# Nanobody substitutions against a head decoration protein

The target is the head decoration protein from unclassified Anaerocolumna.

Target sequence: MAEVLFHKESEFTPDSLIVSTKIGLITKGAKLAPKQGILKRGSLIGKAADSLYYLTGTKVSDVPTGVTGVLTDDTDTGEATATDPVVTTQYITGDFNRDALYVHETVNLEDYEDELRKLGIFMQNTIN

Starting nanobody, numbered sequentially: EVQLVESGGGLVQAGGSLRLSCVASGITLVNFGLAWYRQPPGNERDWVATIFLKKTYYADSVKGRFTVSRDNAKNTLYLQMNSLEPEDTATYYCWDQNRDIWGQGTLVTVSS

Co-folded model of the target and the binder:
């Protein structure tokens, strides 16, 4: 009886993206452009001049997309035939596990760390 | 209060030069997602130049004539415009893409 209750208490799933709430989590809406596949919770995203949001580093009109925030939820933007943007949310500041942050495959997340800190987006290492 | 303020616009003869400034207050500009756009009279807002990390990017119409740069100590984005043409006449805006903040714009008029 008591051992079963202890096991149930240990079954909750901690958040792997958010490391600490000492830095307030502030969210904002984001309208993701279609055709980016499934973007994971923890993807860095930025707004392009077309007012749509893209995975950070995605080139829109030959210009790589910067960072406005961190995607809050896994979001399916569709494949090559998708036409509709997808509304979601982003954290615009926070204290995040760097192993759970993602960027476009053509860029290196480490290149962004100093500038992300200036935006209030903090990358933390985890112990293996 | 967070804001971007452009300055340096004005009337200039074709072939002349101007340097635009965009001063940020209430935030620290970062080295990516900083851009200049322009809106010619009666037209849509067009991209001019962008700083992204260590690289600069330019619209074809301004390559070789315009230079975007930044002064971290002054928290300022610059646009040096040389060999100006009447088609460069527009209101010029700076944009911090990362915070989605636009300046109010500065008018550049290039006369022939």
């Amino acid at each position: 009886m008591a051992e079963v209750l202890f096991h149930k208490e240990s079954e909750f799933t901690p958040d792997s993206l958010i490391v600490s709430t000492k830095i307030g989590l502030i969210t904002k809406g984001a309208k993701l452009a279609p055709k980016q596949g499934i973007l994971k919770r923890g993807s860095l995203i930025g707004k392009a001049a077309d007012s749509l949001y893209y995975l950070t580093g995605t080139k829109v009109s030959d210009v790589p997309t910067g960072v406005t925030g961190v995607l809050t939820d896994d979001t399916d933007t569709g494949e090559a035939t998708a036409t509709d943007p997808v509304v979601t949310t982003q954290y615009i500041t926070g204290d995040f596990n760097r192993d759970a942050l993602y960027v476009h495959e053509t860029v290196n997340l480490e290149d962004y760390e100093d500038e992300l800190r200036k935006l209030g987006i903090f990358m933390q290492n985890t112990i293996n | 209060e967070v804001q971007l303020v452009e300055s340096g616009g004005g009337l200039v003869q074709a072939g002349g030069s101007l340097r635009l400034s965009c001063v940020a207050s209430g935030i620290t500009l970062v080295n990516f997602g900083l851009a200049w756009y322009r809106q010619p009279p009666g037209n849509e807002r067009d991209w001019v130049a962008t700083i992204f990390l260590k690289k600069t990017y330019y619209a074809d119409s301004v390559k070789g004539r315009f230079t975007v740069s930044r002064d971290n100590a002054k928290n300022t984005l610059y646009l040096q415009m040389n060999s100006l043409e009447p088609e460069d006449t527009a209101t010029y805006y700076c944009w911090d893409q990362n915070r989605d903040i636009w300046g109010q714009g500065t008018l550049v008029t290039v006369s022939s």

All structures and binding outcomes here come from prediction rather than measurement.

## Phe32 to Tyr

The Phe32 to Tyr mutant should bind less tightly than the starting design, which remains the baseline. In CDR1, Phe32 contacts target Gly66, Val67, Tyr112, Glu115 and Leu119. Tyrosine loses Leu119, and binder Phe52 loses target Gly66. The added hydroxyl may fit poorly in this partly nonpolar site.

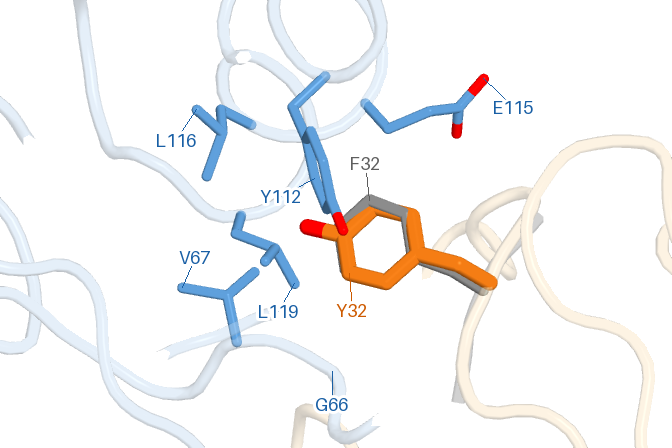
Phe32 to Tyr, with the old side chain gray, the new one orange, and target residues including Val67, Tyr112 and Leu119 blue. Here and below, any dashes link polar atoms that lie close in one sampled model; only those that persist from model to model count as bonds in the text.

## Tyr57 to Arg

If Tyr57 to Arg is introduced, binding is predicted to weaken. This CDR2 position keeps its contact with target Pro64 and gains a hydrogen bond to the backbone of target Asp62. However, arginine brings positive charge near target Lys59, and repulsion may outweigh the new bond.

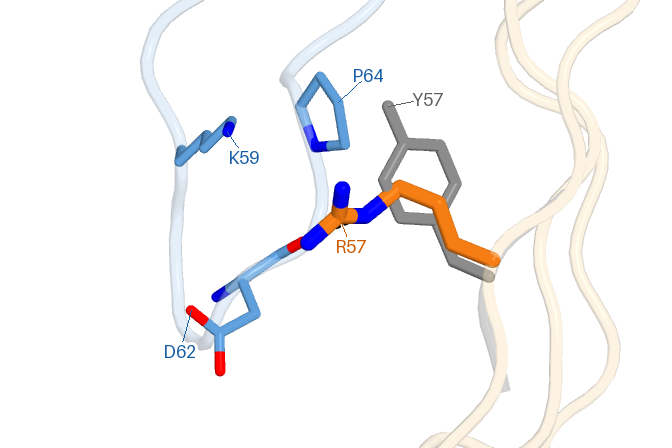
Tyr57 to Arg beside target Lys59, Asp62 and Pro64.

## Leu29 to Ser

With Leu29 to Ser, the result is a looser predicted binder than the baseline. Either residue only grazes target Lys118, but the CDR1 neighbours change: Val30 loses target Leu119, and Asn31 loses its hydrogen bonds to target Glu115. Leucine may help hold the loop in shape.

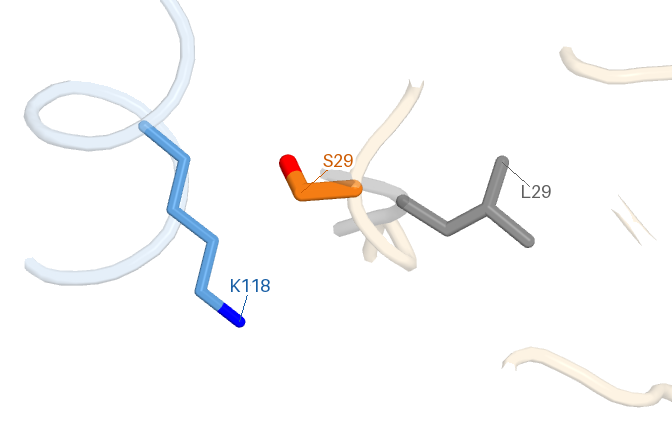
Leu29 to Ser near target Lys118.

## Val30 to Glu

Val30 to Glu makes for a far worse binder in the model. Valine lies against target Glu115, Lys118 and Leu119, whereas the mutant cannot be placed reliably. A carboxylate is plausibly unwelcome beside the target's glutamate and leucine, despite the nearby lysine.

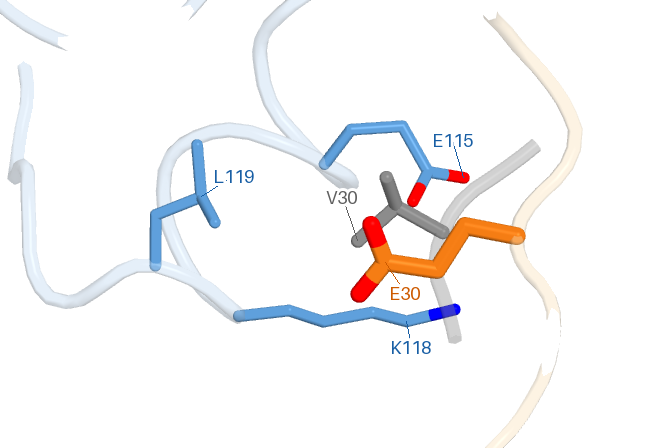
Val30 to Glu with target Glu115, Lys118 and Leu119.

## Leu53 to Val

The Leu53 to Val mutant should bind about as well as the baseline, and is not retained. The shorter CDR2 side chain keeps target Tyr112 but loses Asp111, and binder Asn31 loses a hydrogen bond to target Glu115. Gains may compensate: binder Lys54 forms a salt bridge with Asp111, while binder Phe32 and Phe52 reach target Leu116 and Val107, respectively.

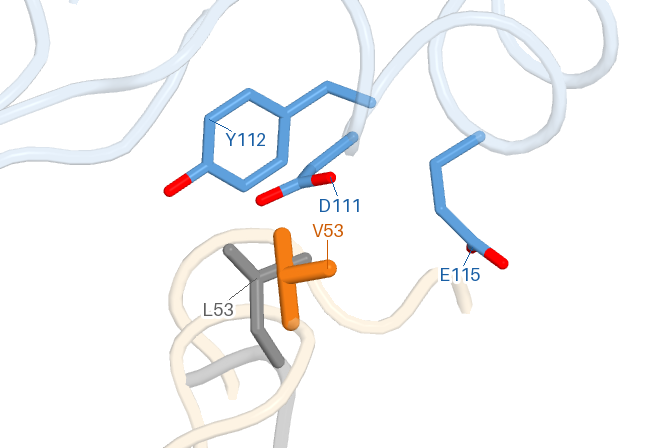
Leu53 to Val with target Asp111, Tyr112 and Glu115.

## Phe52 to Pro, Leu53 to Tyr and Asp100 to Arg

If Phe52 to Pro, Leu53 to Tyr and Asp100 to Arg are combined, predicted binding weakens sharply. No dependable complex emerges. Proline removes a ring that spans target Pro64 to Gly66 and Tyr112, and arginine reverses the charge that pairs with target Lys47. Either could hurt, but no substitution is isolated.

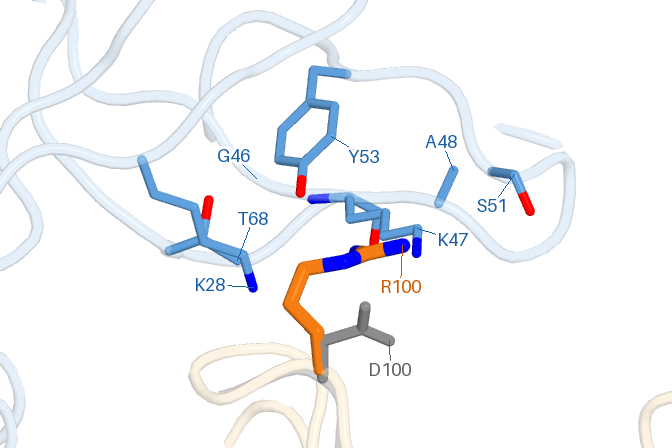
Asp100 to Arg, overlaid on the earlier design's pose, near target Lys47, Ala48 and Thr68.

## Gln97 to Ser

The substitution here is Gln97 to Ser, and the result is a tighter predicted binder that becomes the baseline. In CDR3, glutamine touches target Lys47 and hydrogen bonds to its backbone. Serine only brushes target Lys47, Gly66 and Thr68, so the contacts do not explain the gain.

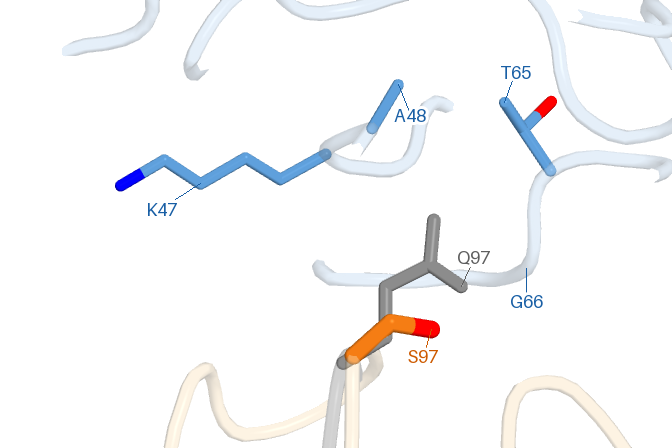
Gln97 to Ser with target Lys47, Ala48, Thr65 and Gly66.

## Leu53 to Val alongside Ser97

On the new baseline, Leu53 to Val makes for an essentially unchanged predicted binder and is again set aside. Valine keeps target Tyr112 and loses Asp111. Binder Asn31 loses a hydrogen bond to target Glu115, and binder Phe52 loses target Gly66, apparently at little cost.

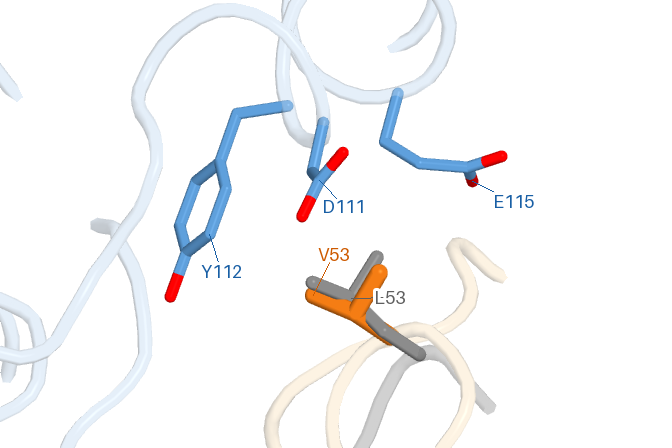
Leu53 to Val beside target Asp111, Tyr112 and Glu115.

## Leu29 to His, Arg99 to Leu and Asp100 to Ser

The mutant carrying Leu29 to His, Arg99 to Leu and Asp100 to Ser should bind far less tightly. Its placement is uncertain. In the baseline, Arg99 touches target Leu119 and hydrogen bonds to the Lys118 backbone, while Asp100 pairs with target Lys47. Losing these polar interactions or disturbing CDR1 could each contribute.

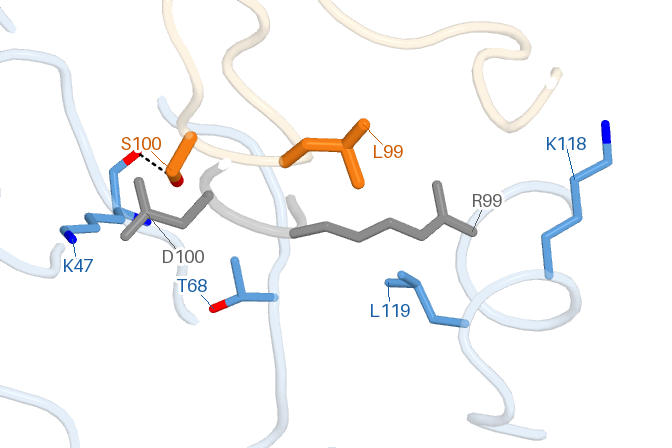
Asp100 to Ser and Arg99 to Leu with target Lys47, Thr68, Lys118 and Leu119.

## Phe52 to Leu

If Phe52 to Leu is introduced, binding is expected to weaken. The CDR2 ring covers target Pro64, Thr65, Gly66 and Tyr112, but leucine reaches only Pro64. Binder Asn31 and Arg99 also lose hydrogen bonds. In this background, the losses seem to outweigh a new contact between binder Phe32 and target Leu116.

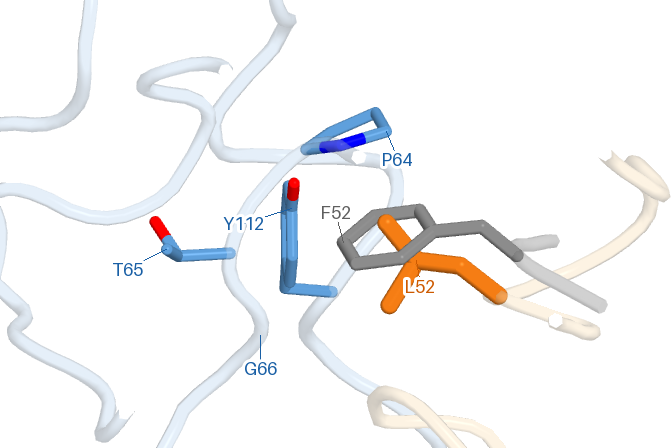
Phe52 to Leu with target Pro64, Thr65, Gly66 and Tyr112.

## Phe32 to Leu

With Phe32 to Leu, the result is a tighter modelled binder, which becomes the baseline. Leucine keeps target Val67, Tyr112 and Glu115 but gives up Gly66 and Leu119, and binder Asn31 and Arg99 lose hydrogen bonds. These losses do not explain the gain. Since tyrosine fares worse, the site may prefer a smaller, more flexible nonpolar group.

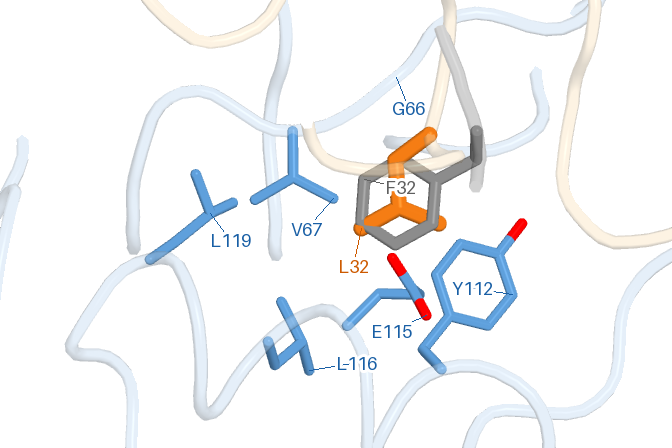
Phe32 to Leu among target Val67, Tyr112, Glu115 and Leu119.

## Val30 to Asn, Leu32 to Phe and Ser97 to Asn

Together, Val30 to Asn, Leu32 to Phe and Ser97 to Asn make for a far worse predicted binder, with no trustworthy binding geometry. The mutant undoes the favorable Leu32, replaces Ser97, and puts a polar amide where valine meets target Leu119. Their separate effects are unknown.

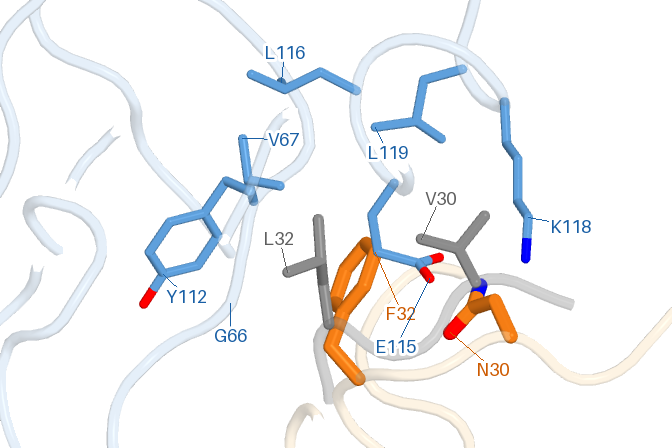
Leu32 to Phe and Val30 to Asn with target Val67, Tyr112, Glu115 and Leu119.

## Ser97 to Glu

The Ser97 to Glu mutant should bind about as well as the baseline, so serine stays. Where serine skims target Lys47 and Thr68, glutamate contacts target Gly66 and hydrogen bonds to its backbone. Binder Leu32 gains a backbone hydrogen bond with target Val67, but binder Phe52 and Asn98 lose packing against target Thr65 and Val67, respectively. Such shifts may cancel.

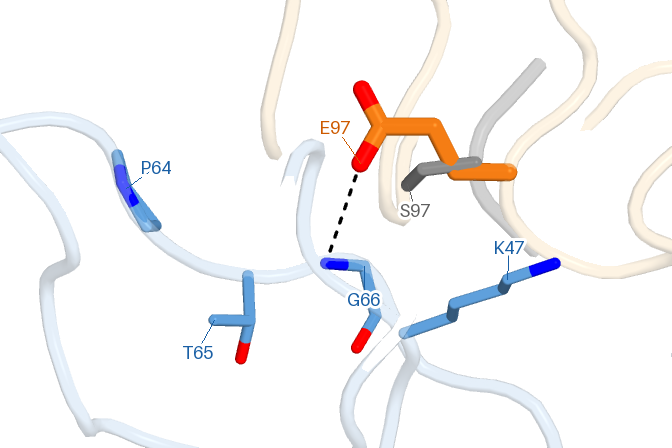
Ser97 to Glu near target Lys47, Thr65 and Gly66.

## Thr28 to Glu, Phe52 to Leu and Leu53 to Val

If Thr28 to Glu, Phe52 to Leu and Leu53 to Val are introduced together, predicted binding improves, and all three enter the baseline. Thr28 grazes target Lys118, while Glu28 makes no lasting contact. Leu52 keeps target Gly66 and Tyr112 but loses Pro64 and Thr65, and Val53 keeps target Asp111 and Tyr112.

Although some packing is lost elsewhere, binder Leu32 gains a backbone hydrogen bond with target Val67 and contacts with Leu116 and Leu119. Leu52 alone is unfavorable alongside Phe32, so its effect may depend on its neighbours, but no single substitution can take the credit.

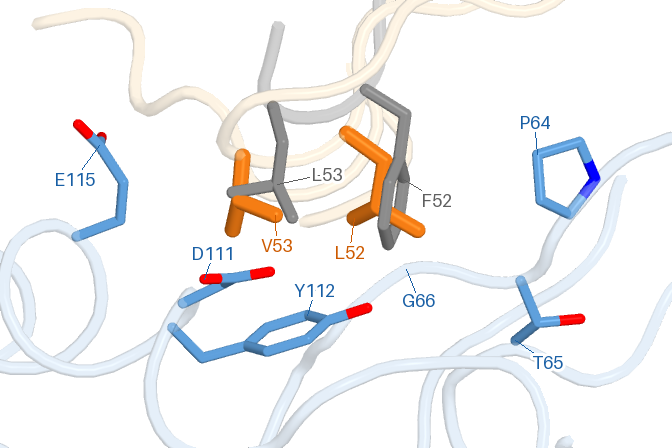
Phe52 to Leu and Leu53 to Val with target Pro64, Gly66, Asp111 and Tyr112.

## Asp100 to Gln

The substitution here is Asp100 to Gln, and the result is a much looser predicted binder. Glutamine still touches target Lys47 but cannot form aspartate's salt bridge. This suggests that the charge pair, more than contact alone, matters at this CDR3 position.

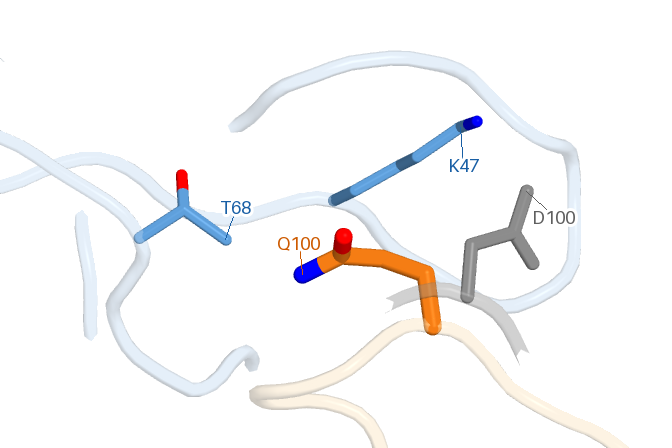
Asp100 to Gln beside target Lys47 and Thr68.

## Val30 to Phe, Thr50 to Val and Trp95 to Val

Val30 to Phe, Thr50 to Val and Trp95 to Val make for a far worse computed binder that lacks a reliable placement. Phenylalanine may crowd target Lys118 and Leu119, Val50 removes a hydroxyl near target Pro64, and Val95 removes the broad ring against target Ala48 and Ala49. Any of these could contribute.

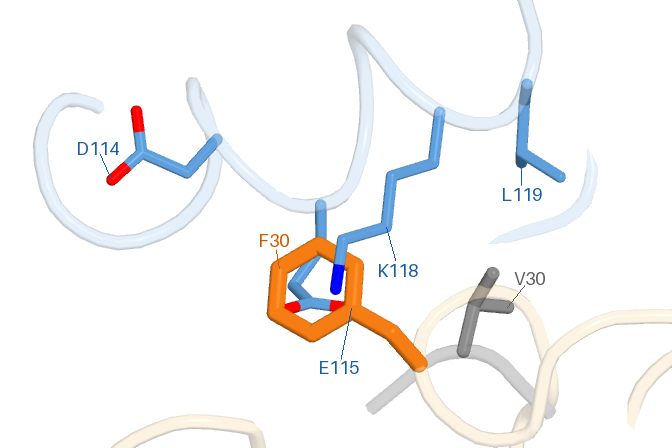
Val30 to Phe, overlaid on the earlier design's pose, with target Glu115, Lys118 and Leu119.

## Tyr57 to Phe, Asn98 to Phe and Arg99 to Phe

The mutant with Tyr57 to Phe, Asn98 to Phe and Arg99 to Phe should bind less tightly than the baseline. Phe57 keeps target Pro64 but loses Lys59. Phe98 touches target Thr68 and Leu119 but lacks asparagine's hydrogen bond to the Val67 backbone, and Phe99 makes no stable contact. Binder Leu32 also loses target Tyr112. The missing hydrogen bond is one possible cause among several.

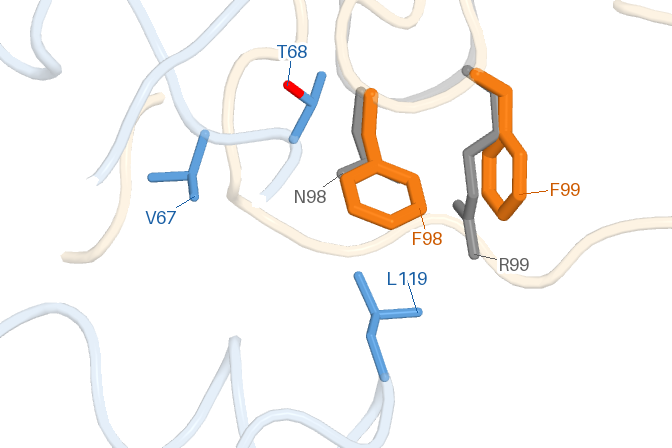
Asn98 to Phe and Arg99 to Phe with target Val67, Thr68 and Leu119.

## Final design and target preferences

The best design carries Thr28 to Glu, Phe32 to Leu, Phe52 to Leu, Leu53 to Val and Gln97 to Ser. It is predicted to bind far better than the start, with a confidently modelled interface.

Final sequence: EVQLVESGGGLVQAGGSLRLSCVASGIELVNLGLAWYRQPPGNERDWVATILVKKTYYADSVKGRFTVSRDNAKNTLYLQMNSLEPEDTATYYCWDSNRDIWGQGTLVTVSS

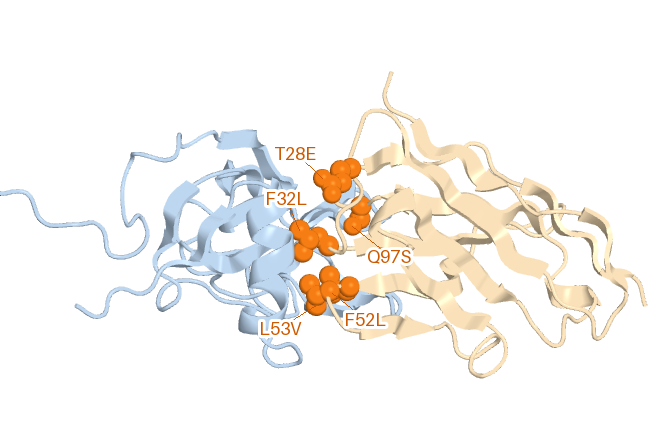
The final complex, with the target pale blue, the binder pale orange and side chains that differ from the start as orange spheres.

The predictions favor moderately sized aliphatic side chains against the target's helical surface from Asp111 to Leu119: binder Val30 and Leu32, plus Leu52 and Val53, whose benefit appears only in combination with Glu28. They also favor an acidic residue at binder position 100, facing target Lys47. Serine and glutamate serve similarly at binder position 97.

Other modelled contacts include binder Tyr57 on target Pro64, binder Trp95 on target Ala48 and Ala49, and the hydrogen bond from binder Asn98 to target Val67, though the last two are never tested alone. The predictions argue against giving the binder a negative charge at position 30, an aromatic ring at 32, a positive charge at 57, or serine in place of Leu29, which appears to support CDR1 while scarcely meeting the target.